# Side-chain replacements in an antibody Fv against an ArsR-type protein

The target was a bacterial HTH arsR-type domain-containing protein.

Target sequence: MNRVVTNIDDVATILKLLGDKTRLTMMALLDNKNCCVCELVEFFQMSQPAISQHLRKLKDAGLLNETKKAQWVFYSVNKEHEMYSLIQDILAHVPDQQEKLKELEEKGTRILCE

Starting Fv, numbered sequentially along each chain: VH: QVQLQESGPGLVKPSETLSLTCTVSGGSISSSGQAWGWIRQPPGKGLEWIGSIYSSGYTLYNPSLKSRVTISVDTSKNQFSLKMNSMTAADTAVYYCARLGSTPTPGGPFWRIYGFAYWGQGTLVTVSS VL: QSALTQPPSVSGAPGQRVAISCTGSSADVRAYDAIHWYQQLPRTAPKLLIYGDENRLSGVPDRFSGSQSGTSASLVITGLQPEDEADYFCQSFDNSLGAKVFGTGTKVTVL

Predicted complex (target, then binder):
């Protein structure tokens, strides 16, 4: 396994972005599943403007893909990002977020984005 | 203007390893924001992505081929390479190297990759005894 | 298996409009990345026409346009010309597979 560490400034930029608990948790969730803003609002129990601000920071660094479906926007992690190998290494230390999402679905509280 | 040229054997025996090289001219392979890929097309059929390599050294492979494919870069020769093990007749195809298009991100030093913007001419590789 | 389905062929007379669909096949597709479109003339390498669903590359005639809705995308050629007779492929990144995927390809025939 080759570790890709070639630019201190780029690594520092990624670490600053992911040093926020909300953004780190977002990346862990979105690496395995696309989500709309409504789902993230429900998951994090934060206001929509706060969620959107975090998403913008990640998107502006190229870390997210944004896909429109009808009037909804879905987000996923950009697995073609040049620093994705580092992101995977960081996320390997983050607890799996899918159990929390599954619990929300089981309670019928998850908003359907169509 | 960037140009890409595939080179390597046109004939490979079953079970052997294919080794192809893409020579890049008119630009540096190590320039930031650059990504490079291999795509193949069996005769008369569609396109199949094999894998890509990014300026950081990150590689991403087609899951259906991942167990037998390696893509690497030689910056001193301005080349990137494809190695594919255990070739079979089903691997007979035209093999293309390509550069992905990229645009800078608004918030940082990174780049967003889009489609394959520059293609080599392609080289036919036949797998036959 | 291919994740993007296109009609095998479409045809039109010169000057007419043709449309090529590109549709994701996964029931659980949560995110296809943006759709790119390629033209492949006979015995040549593919040529990128449109990236990011709708962005035409420099030098591509404006009779080519792209759009996207959900897991489906479309390439439209208006004012069809004889030189447009070619194979056309869509391409995206399938985030559930972690892979770039090409469409099945569409042969455009000019009658």
């Amino acid at each position: 396994m080759n570790r890709v560490v070639t630019n201190i400034d780029d690594v520092a930029t990624i670490l600053k972005l992911l040093g926020d608990k909300t953004r780190l948790t977002m990346m862990a969730l979105l690496d395995n599943k696309n989500c709309c803003v409504c789902e993230l609002v429900e998951f994090f129990q934060m206001s929509q403007p706060a969620i959107s601000q975090h998403l913008r920071k990640l998107k502006d660094a190229g870390l997210l893909n944004e896909t429109k479906k009808a009037q909804w926007v879905f987000y996923s992690v950009n697995k073609e990002h040049e620093m994705y190998s580092l992101i995977q290494d960081i996320l390997a230390h983050v607890p799996d977020q899918q159990e929390k999402l599954k619990e929300l679905e089981e309670k019928g509280t998850r908003i359907l984005c169509e | 203007q960037v140009q890409l040229q595939e080179s390597g054997p046109g004939l490979v025996k079953p079970s052997e390893t294919l080794s192809l090289t893409c020579t890049v001219s008119g630009g540096s392979i190590s320039s930031s924001g650059q990504a490079w890929g291999w795509i193949r097309q069996p005769p008369g059929k569609g396109l199949e992505w094999i894998g890509s390599i990014y300026s950081s050294g990150y590689t991403l492979y087609n899951p259906s081929l991942k167990s037998r494919v390696t893509i690497s870069v030689d910056t001193s020769k301005n080349q990137f390479s494809l190695k594919m093990n255990s070739m079979t007749a089903a691997d007979t195809a035209v093999y293309y190297c390509a550069r992905l298009g990229s645009t800078p991100t608004p918030g940082g030093p990174f780049w967003r990759i889009y489609g394959f913007a520059y293609w080599g001419q392609g080289t036919l590789v036949t797998v036959s005894s | 298996q291919s994740a993007l389905t296109q009609p095998p062929s479409v045809s039109g007379a010169p000057g007419q409009r043709v449309a090529i669909s590109c549709t994701g096949s996964s029931a659980d597709v949560r995110a296809y990345d943006a759709i790119h479109w390629y033209q492949q003339l006979p015995r040549t390498a593919p040529k990128l026409l449109i990236y990011g669903d709708e962005n035409r590359l420099s030098g591509v005639p404006d009779r080519f346009s792209g759009s996207q809705s959900g897991t489906s995308a479309s390439l439209v050629i208006t004012g069809l010309q004889p030189e447009d007779e070619a194979d056309y492929f869509c391409q995206s990144f399938d985030n559930s597979l972690g892979a770039k995927v090409f469409g099945t390809g569409t042969k455009v025939t000019v009658l």

All structures and binding effects described here were predicted from computed interfaces, and none was measured.

## Trial 1: VH Gly57Asp and Pro106His

VH Gly57Asp with Pro106His probably made a better binder, according to the prediction. In CDR-H2, VH Gly57 had only grazed target Val4, whereas aspartate lay against target Met1 and offered a carboxylate for a salt bridge with Arg3. In CDR-H3, VH His106 kept proline's packing against target Asp60 and added a hydrogen bond between their backbones, although neighbouring VH Thr105 lost its own bond to that residue. Either replacement could have supplied the gain, and both were carried forward in the current lead.

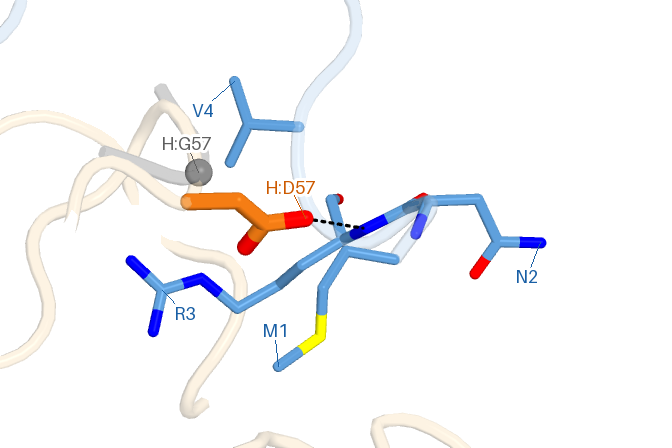
VH Gly57Asp beside target Met1, Arg3 and Val4, with the old side chain in gray, the new one in orange and target residues in blue. In every panel, a dashed line is a polar contact in that particular model; the discussion ignores those that don't recur across predictions.

## Trial 2: VH Ser56Asp and Thr105Leu, VL Tyr32Arg and Asp33Ser

Our model estimated that VH Ser56Asp and Thr105Leu with VL Tyr32Arg and Asp33Ser greatly diminished binding. In the current lead, VH Ser56 hydrogen-bonded to the backbone of target Glu82, and VH Thr105 rested against target Ala61. VL Asp33 bonded to target Asn65, while VL Tyr32 skimmed target Thr67. The variant could not be placed reliably, leaving its contacts unknown. Repulsion between the new aspartate and target Glu82 was one possible cause. The replacements were dropped.

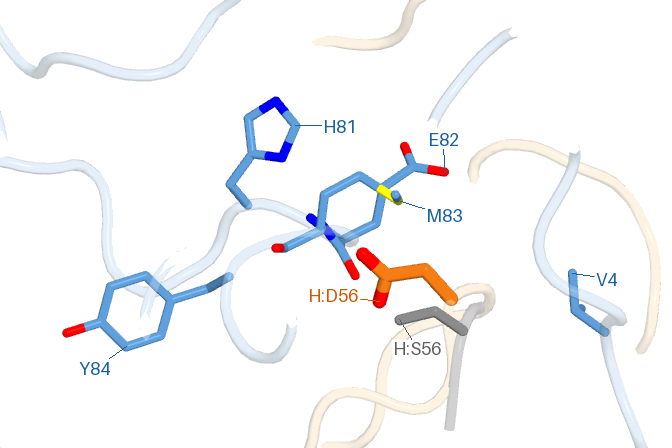
VH Ser56Asp, laid onto the earlier design's pose, near target His81, Glu82 and Tyr84.

## Trial 3: VH Asp57Leu and Tyr58Gly, VL Arg30His and Asn95Asp

For the variant with VH Asp57Leu and Tyr58Gly plus VL Arg30His and Asn95Asp, predicted affinity declined sharply. VH Leu57 gave up the salt bridge to target Arg3. Removing the VH Tyr58 side chain erased packing against target Tyr84 and Ser85 and a hydrogen bond to the Lys79 backbone. VL His30 lacked arginine's salt bridge to target Glu39, and VL Asp95 still bonded to target Ser76 but no longer to Lys79. With losses so widespread, no single replacement could be blamed, and the current lead stood.

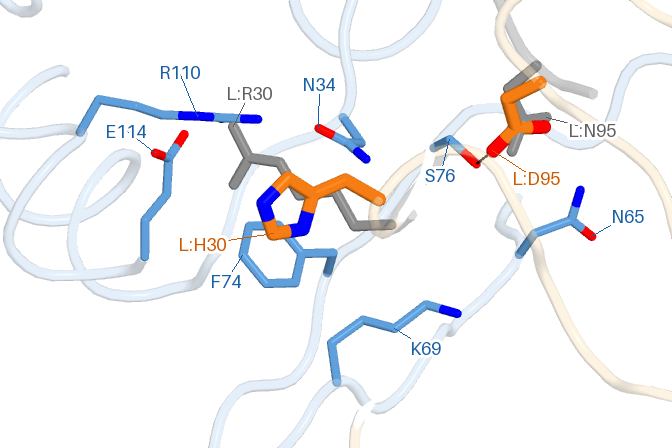
VL Arg30His and Asn95Asp with target Asn34, Phe74 and Ser76.

## Trial 4: VH Tyr54Glu, VL Tyr32Asp

For VH Tyr54Glu with VL Tyr32Asp, the computed binding verdict was strongly unfavorable. VH Tyr54 had packed against and hydrogen-bonded to target Glu80, while its backbone bonded to target Arg3. VL Tyr32 had made only marginal contact. No dependable pose emerged, but exchanging an aromatic ring for a carboxylate beside target Glu80 plausibly traded packing for repulsion. Neither replacement was kept.

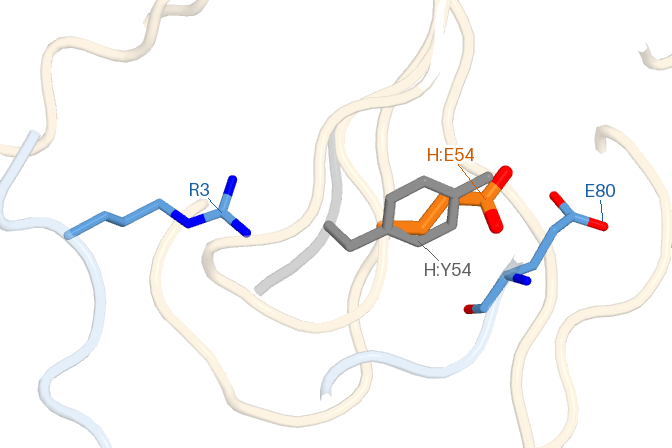
VH Tyr54Glu, superimposed on the earlier design's pose, with target Arg3 and Glu80.

## Trial 5: VH Phe110Leu and Ile113Trp

With VH Phe110Leu and Ile113Trp in the binder, predicted binding worsened. The VH Phe110 ring in CDR-H3 had nestled among target Asp10, Thr13, Ile14, His81, Glu82 and Met83, and the smaller leucine no longer reached Thr13 or Ile14. VH Trp113 packed against target Glu80 and bonded to its backbone, where isoleucine had scarcely made contact. Those additions may have failed to offset the missing ring, or tryptophan's bulk may have had its own cost. The current lead was retained.

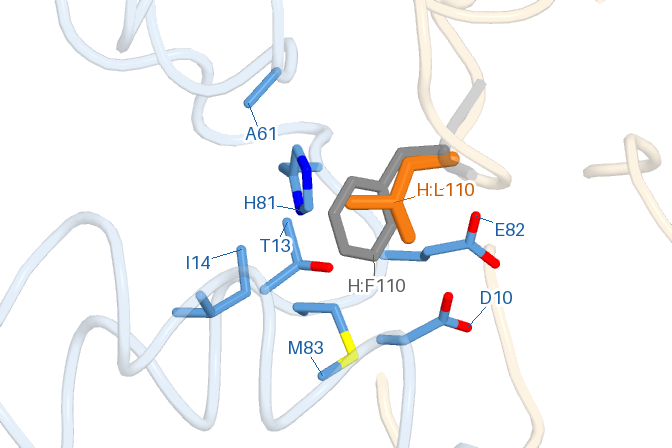
VH Phe110Leu among target Asp10, Thr13, Ile14, His81 and Met83.

## Trial 6: VL Arg30Ile

Introducing VL Arg30Ile left predicted affinity about unchanged. Isoleucine at this CDR-L1 position preserved the backbone hydrogen bond to target Asn34 and the packing against Asn34 and Phe74. It lost the salt bridge to target Glu39 but also removed a positive charge from beside target Arg110, so the electrostatic effects may have cancelled. The current lead kept arginine.

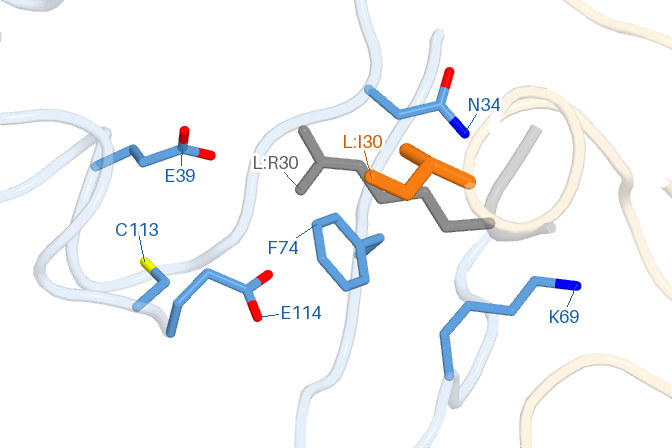
VL Arg30Ile with target Asn34, Glu39 and Phe74.

## Trial 7: VH Ser55Tyr, VL Arg30Lys, Phe93Tyr and Asn95Tyr

VH Ser55Tyr with VL Arg30Lys, Phe93Tyr and Asn95Tyr probably made a worse binder, as modelled. VH Tyr55 gained packing against target Thr6 and Glu82, and VL Lys30 reproduced arginine's contacts. In CDR-L3, however, VL Tyr93 lost phenylalanine's hold on target Lys79 and Glu80. VL Tyr95 lay against target Asn34 and Ser76 but surrendered the backbone bond to Lys79. Loosening around that target loop may have outweighed the new contacts, and the set was discarded.

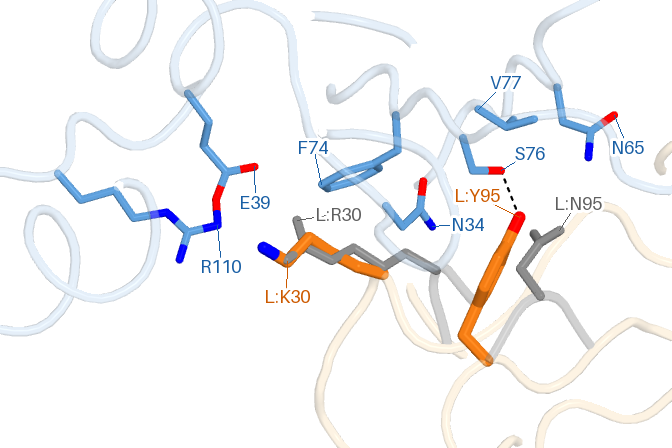
VL Arg30Lys and Asn95Tyr with target Asn34, Glu39, Phe74 and Ser76.

## Trial 8: VH Ser32Arg

Our model estimated that VH Ser32Arg boosted binding. Serine at this CDR-H1 position had made no lasting contact. The long, positively charged arginine formed salt bridges with target Asp10 and Glu82, spanning a helix and a loop. Because the replacement came alone, the gain belonged to it, most likely through charge complementarity with this acidic patch. The variant became the current lead.

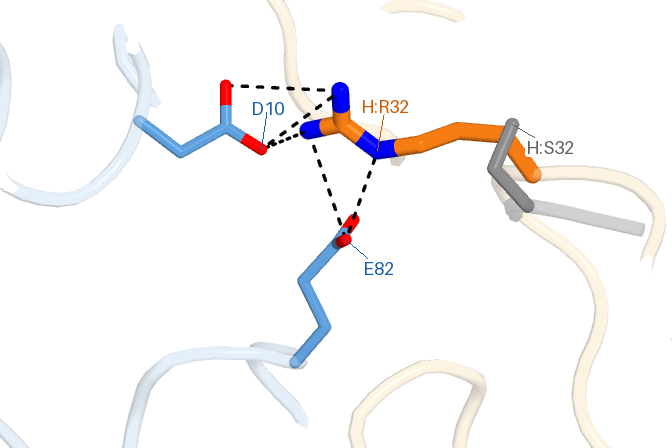
VH Ser32Arg with target Asp10 and Glu82.

## Trial 9: VH Gly107Leu and Ile113Pro, VL Asp33Glu and Lys100Arg

For the variant with VH Gly107Leu and Ile113Pro plus VL Asp33Glu and Lys100Arg, predicted affinity improved. VH Leu107 kept glycine's backbone bond to target Asp60 and added a nonpolar side chain against target Leu17, Asp60 and Ala61. VL Glu33, a methylene longer than aspartate, bonded to target Ser76 as well as Asn65. VL Arg100 maintained the salt bridge to target Glu80, and VH Pro113 remained peripheral.

Elsewhere, target Arg3 gained bonds to the backbones of VH Ile29 and Tyr54, while some contacts lapsed, including that of VH Phe110 with target Thr13. The contributions could not be separated, and all four replacements entered the current lead.

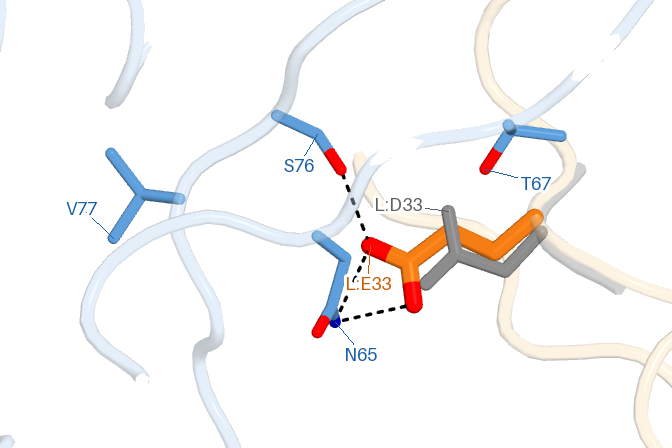
VL Asp33Glu with target Asn65, Thr67 and Ser76.

## Trial 10: VH Asp57Gly, VL Glu33Asp

For VH Asp57Gly with VL Glu33Asp, both returns to starting residues, the predicted binding verdict was unfavorable. Glycine abolished the salt bridge to target Arg3, which also lost its contacts with VH Ile29, Tyr54 and Val73. VL Asp33 still bonded to target Asn65 and Ser76 but no longer packed against Asn65. The release of target Arg3 seemed the likelier cause, although it was not isolated. The current lead was unchanged.

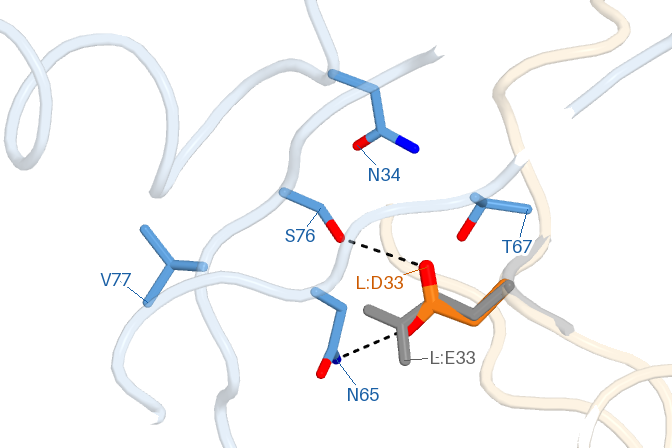
VL Glu33Asp with target Asn34, Asn65 and Ser76.

## Trial 11: VH Leu107Met

With VH Leu107Met in the binder, computed binding held about steady. Methionine retained the backbone bond to target Asp60 and the packing against Leu17 and Asp60, though not Ala61. The site apparently accepted another nonpolar side chain of similar size. Leucine stayed in the current lead.

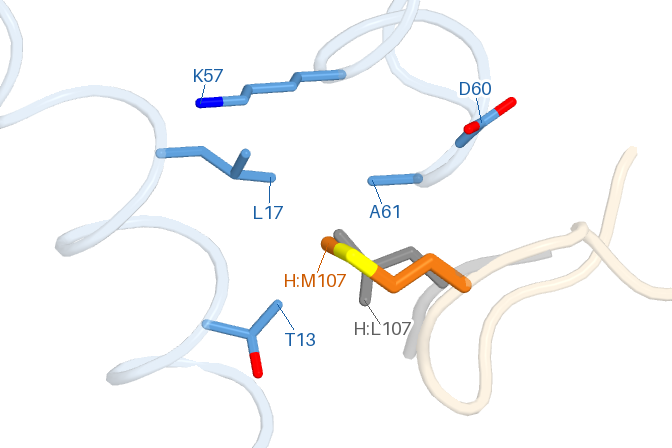
VH Leu107Met with target Leu17, Asp60 and Ala61.

## Trial 12: VH Tyr54Phe, Leu107Phe and Phe110Ser, VL Asn95Tyr

Introducing VH Tyr54Phe, Leu107Phe and Phe110Ser with VL Asn95Tyr greatly decreased predicted affinity. The variant had no trustworthy pose, so only the former contacts offered clues. VH Phe54 lacked the hydroxyl suited to bonding with target Glu80, VH Phe107 brought extra bulk near target Leu17, and VH Ser110 was probably too small to fill the space between target Ile14 and Met83. VL Asn95 had hydrogen-bonded to target Val77 and Lys79, an arrangement tyrosine may have disrupted. Nothing was carried forward.

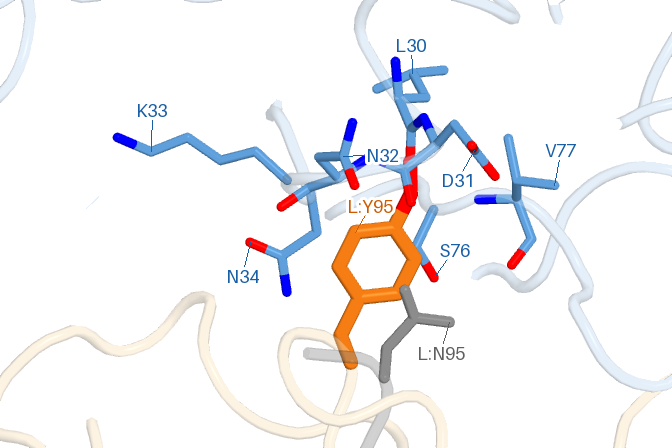
VL Asn95Tyr with target Asn34, Ser76 and Val77.

## Trial 13: VH Ile29Val

VH Ile29Val was probably a neutral change for predicted binding. The backbone hydrogen bond from this CDR-H1 position to target Arg3 gave way to a glancing contact, while VL Arg30 regained packing against target Asn34. That bond therefore seemed dispensable or easily compensated. The current lead kept isoleucine.

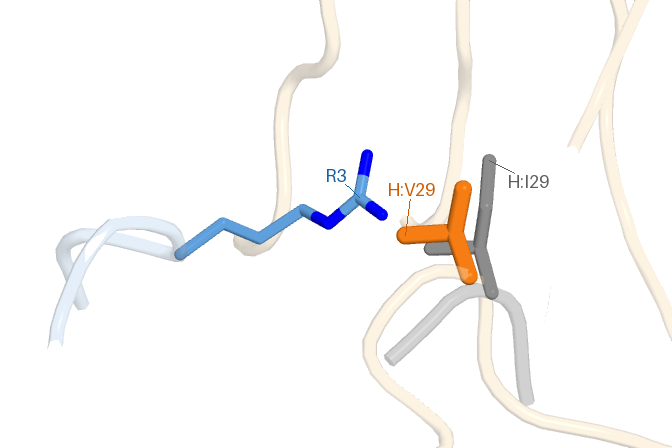
VH Ile29Val beside target Arg3.

## Trial 14: VH Arg32Glu, Tyr58His and Phe110Val, VL Arg30Glu

Our model estimated that VH Arg32Glu, Tyr58His and Phe110Val with VL Arg30Glu severely diminished binding. VH Glu32 put a negative charge beside target Asp10 and Glu82 in place of the salt bridges, and VH Val110 reached only target His81. By contrast, VH His58 preserved tyrosine's contacts, and VL Glu30 exchanged target Glu39 for new salt-bridge partners, Lys33 and Arg110. The charge reversal at VH 32 and the lost packing at VH 110 were thus the likeliest causes. The current lead stood.

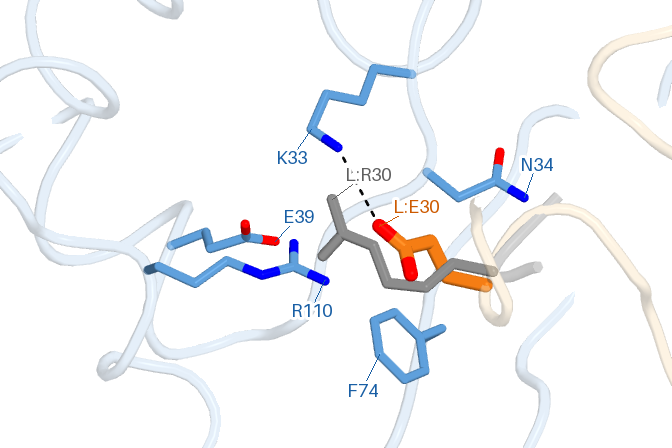
VL Arg30Glu with target Lys33, Asn34, Glu39 and Arg110.

## Trial 15: VH Phe110Tyr and Arg112Asn, VL Gly98Ser and Arg100Lys

For the variant with VH Phe110Tyr and Arg112Asn plus VL Gly98Ser and Arg100Lys, predicted affinity declined. VH Tyr110 bonded to the backbone of target Asp10 but lost packing against Ile14, Glu82 and Met83, perhaps because its hydroxyl shifted the ring. The shorter VH Asn112 lost arginine's hydrogen bonds to target Asn65 and the Lys59 and Leu64 backbones. VL Ser98 only brushed target Lys79, as glycine had, and VL Lys100 kept the salt bridge to target Glu80, so suspicion fell on the VH pair. None of the replacements was adopted.

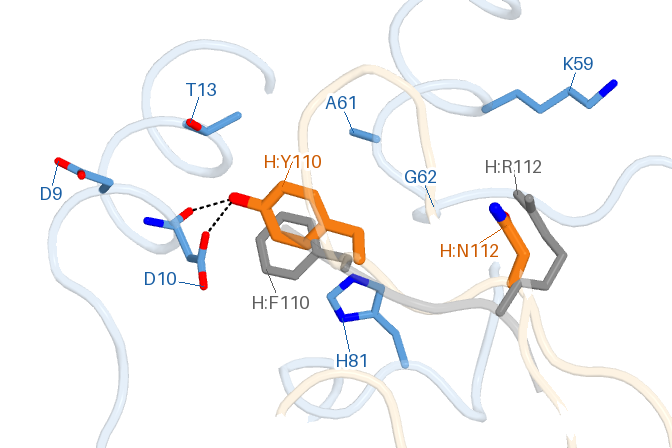
VH Phe110Tyr and Arg112Asn with target Asp10, Lys59, Gly62 and His81.

## Trial 16: VH Ser55Ala and Leu107Val

Introducing VH Ser55Ala and Leu107Val left predicted affinity essentially unchanged. VH Ala55 settled against target Glu82, which serine had only grazed. VH Val107 kept the backbone bond to target Asp60 and the packing against Asp60 and Ala61, but fell short of Leu17. The effects were presumably small or offsetting, and the current lead remained in place.

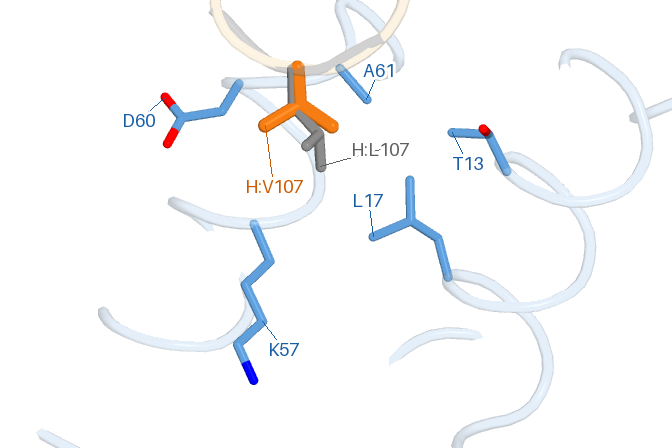
VH Leu107Val with target Leu17, Asp60 and Ala61.

## What the target wanted from a binder

The best design overall came from trial 9. It carried VH Ser32Arg, Gly57Asp, Pro106His, Gly107Leu and Ile113Pro with VL Asp33Glu and Lys100Arg. Its interface was modelled with confidence, and its predicted binding was far better than that of the starting Fv.

Final sequence: VH: QVQLQESGPGLVKPSETLSLTCTVSGGSISSRGQAWGWIRQPPGKGLEWIGSIYSSDYTLYNPSLKSRVTISVDTSKNQFSLKMNSMTAADTAVYYCARLGSTPTHLGPFWRPYGFAYWGQGTLVTVSS VL: QSALTQPPSVSGAPGQRVAISCTGSSADVRAYEAIHWYQQLPRTAPKLLIYGDENRLSGVPDRFSGSQSGTSASLVITGLQPEDEADYFCQSFDNSLGARVFGTGTKVTVL

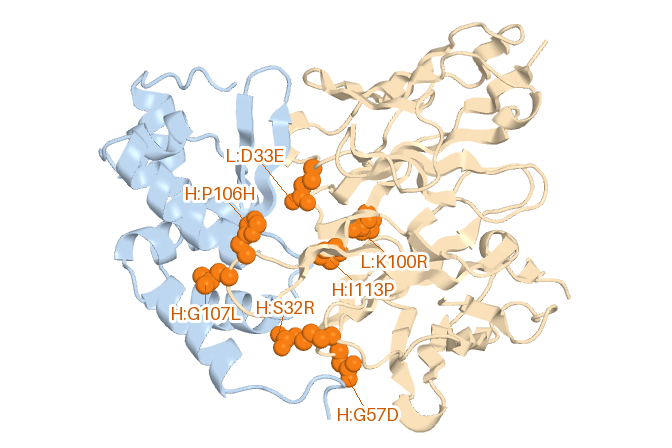
The whole final complex, with the target in pale blue, the binder in pale orange and side chains that differ from the start as orange spheres.

The predictions favored charges that complemented the target. The clearest case was VH Arg32 beside target Asp10 and Glu82. Combined trials also supported VH Asp57 beside target Arg3, and either arginine or lysine at VL 100 paired with target Glu80.

They also favored keeping the residues around the target's Lys79 to Tyr84 stretch, although these were changed only in combination: phenylalanine at VH 110 and VL 93, tyrosine at VH 54, a hydrogen-bonding ring at VH 58 and asparagine at VL 95. Near target Asn65, the preferred designs carried the long polar side chains of VH Arg112 and VL Glu33. There was more freedom at VH 107, where leucine, methionine and valine all preserved the backbone bond to target Asp60, and at VH 29 and VL 30, which tolerated valine and isoleucine respectively.

The predictions argued against acidic side chains at VH 32, 54 or 56, facing target Asp10, Glu80 and Glu82. They likewise disfavored designs that made VH 110 smaller or more polar, or that gave up CDR-L3 contacts with target Lys79, even when new contacts appeared elsewhere.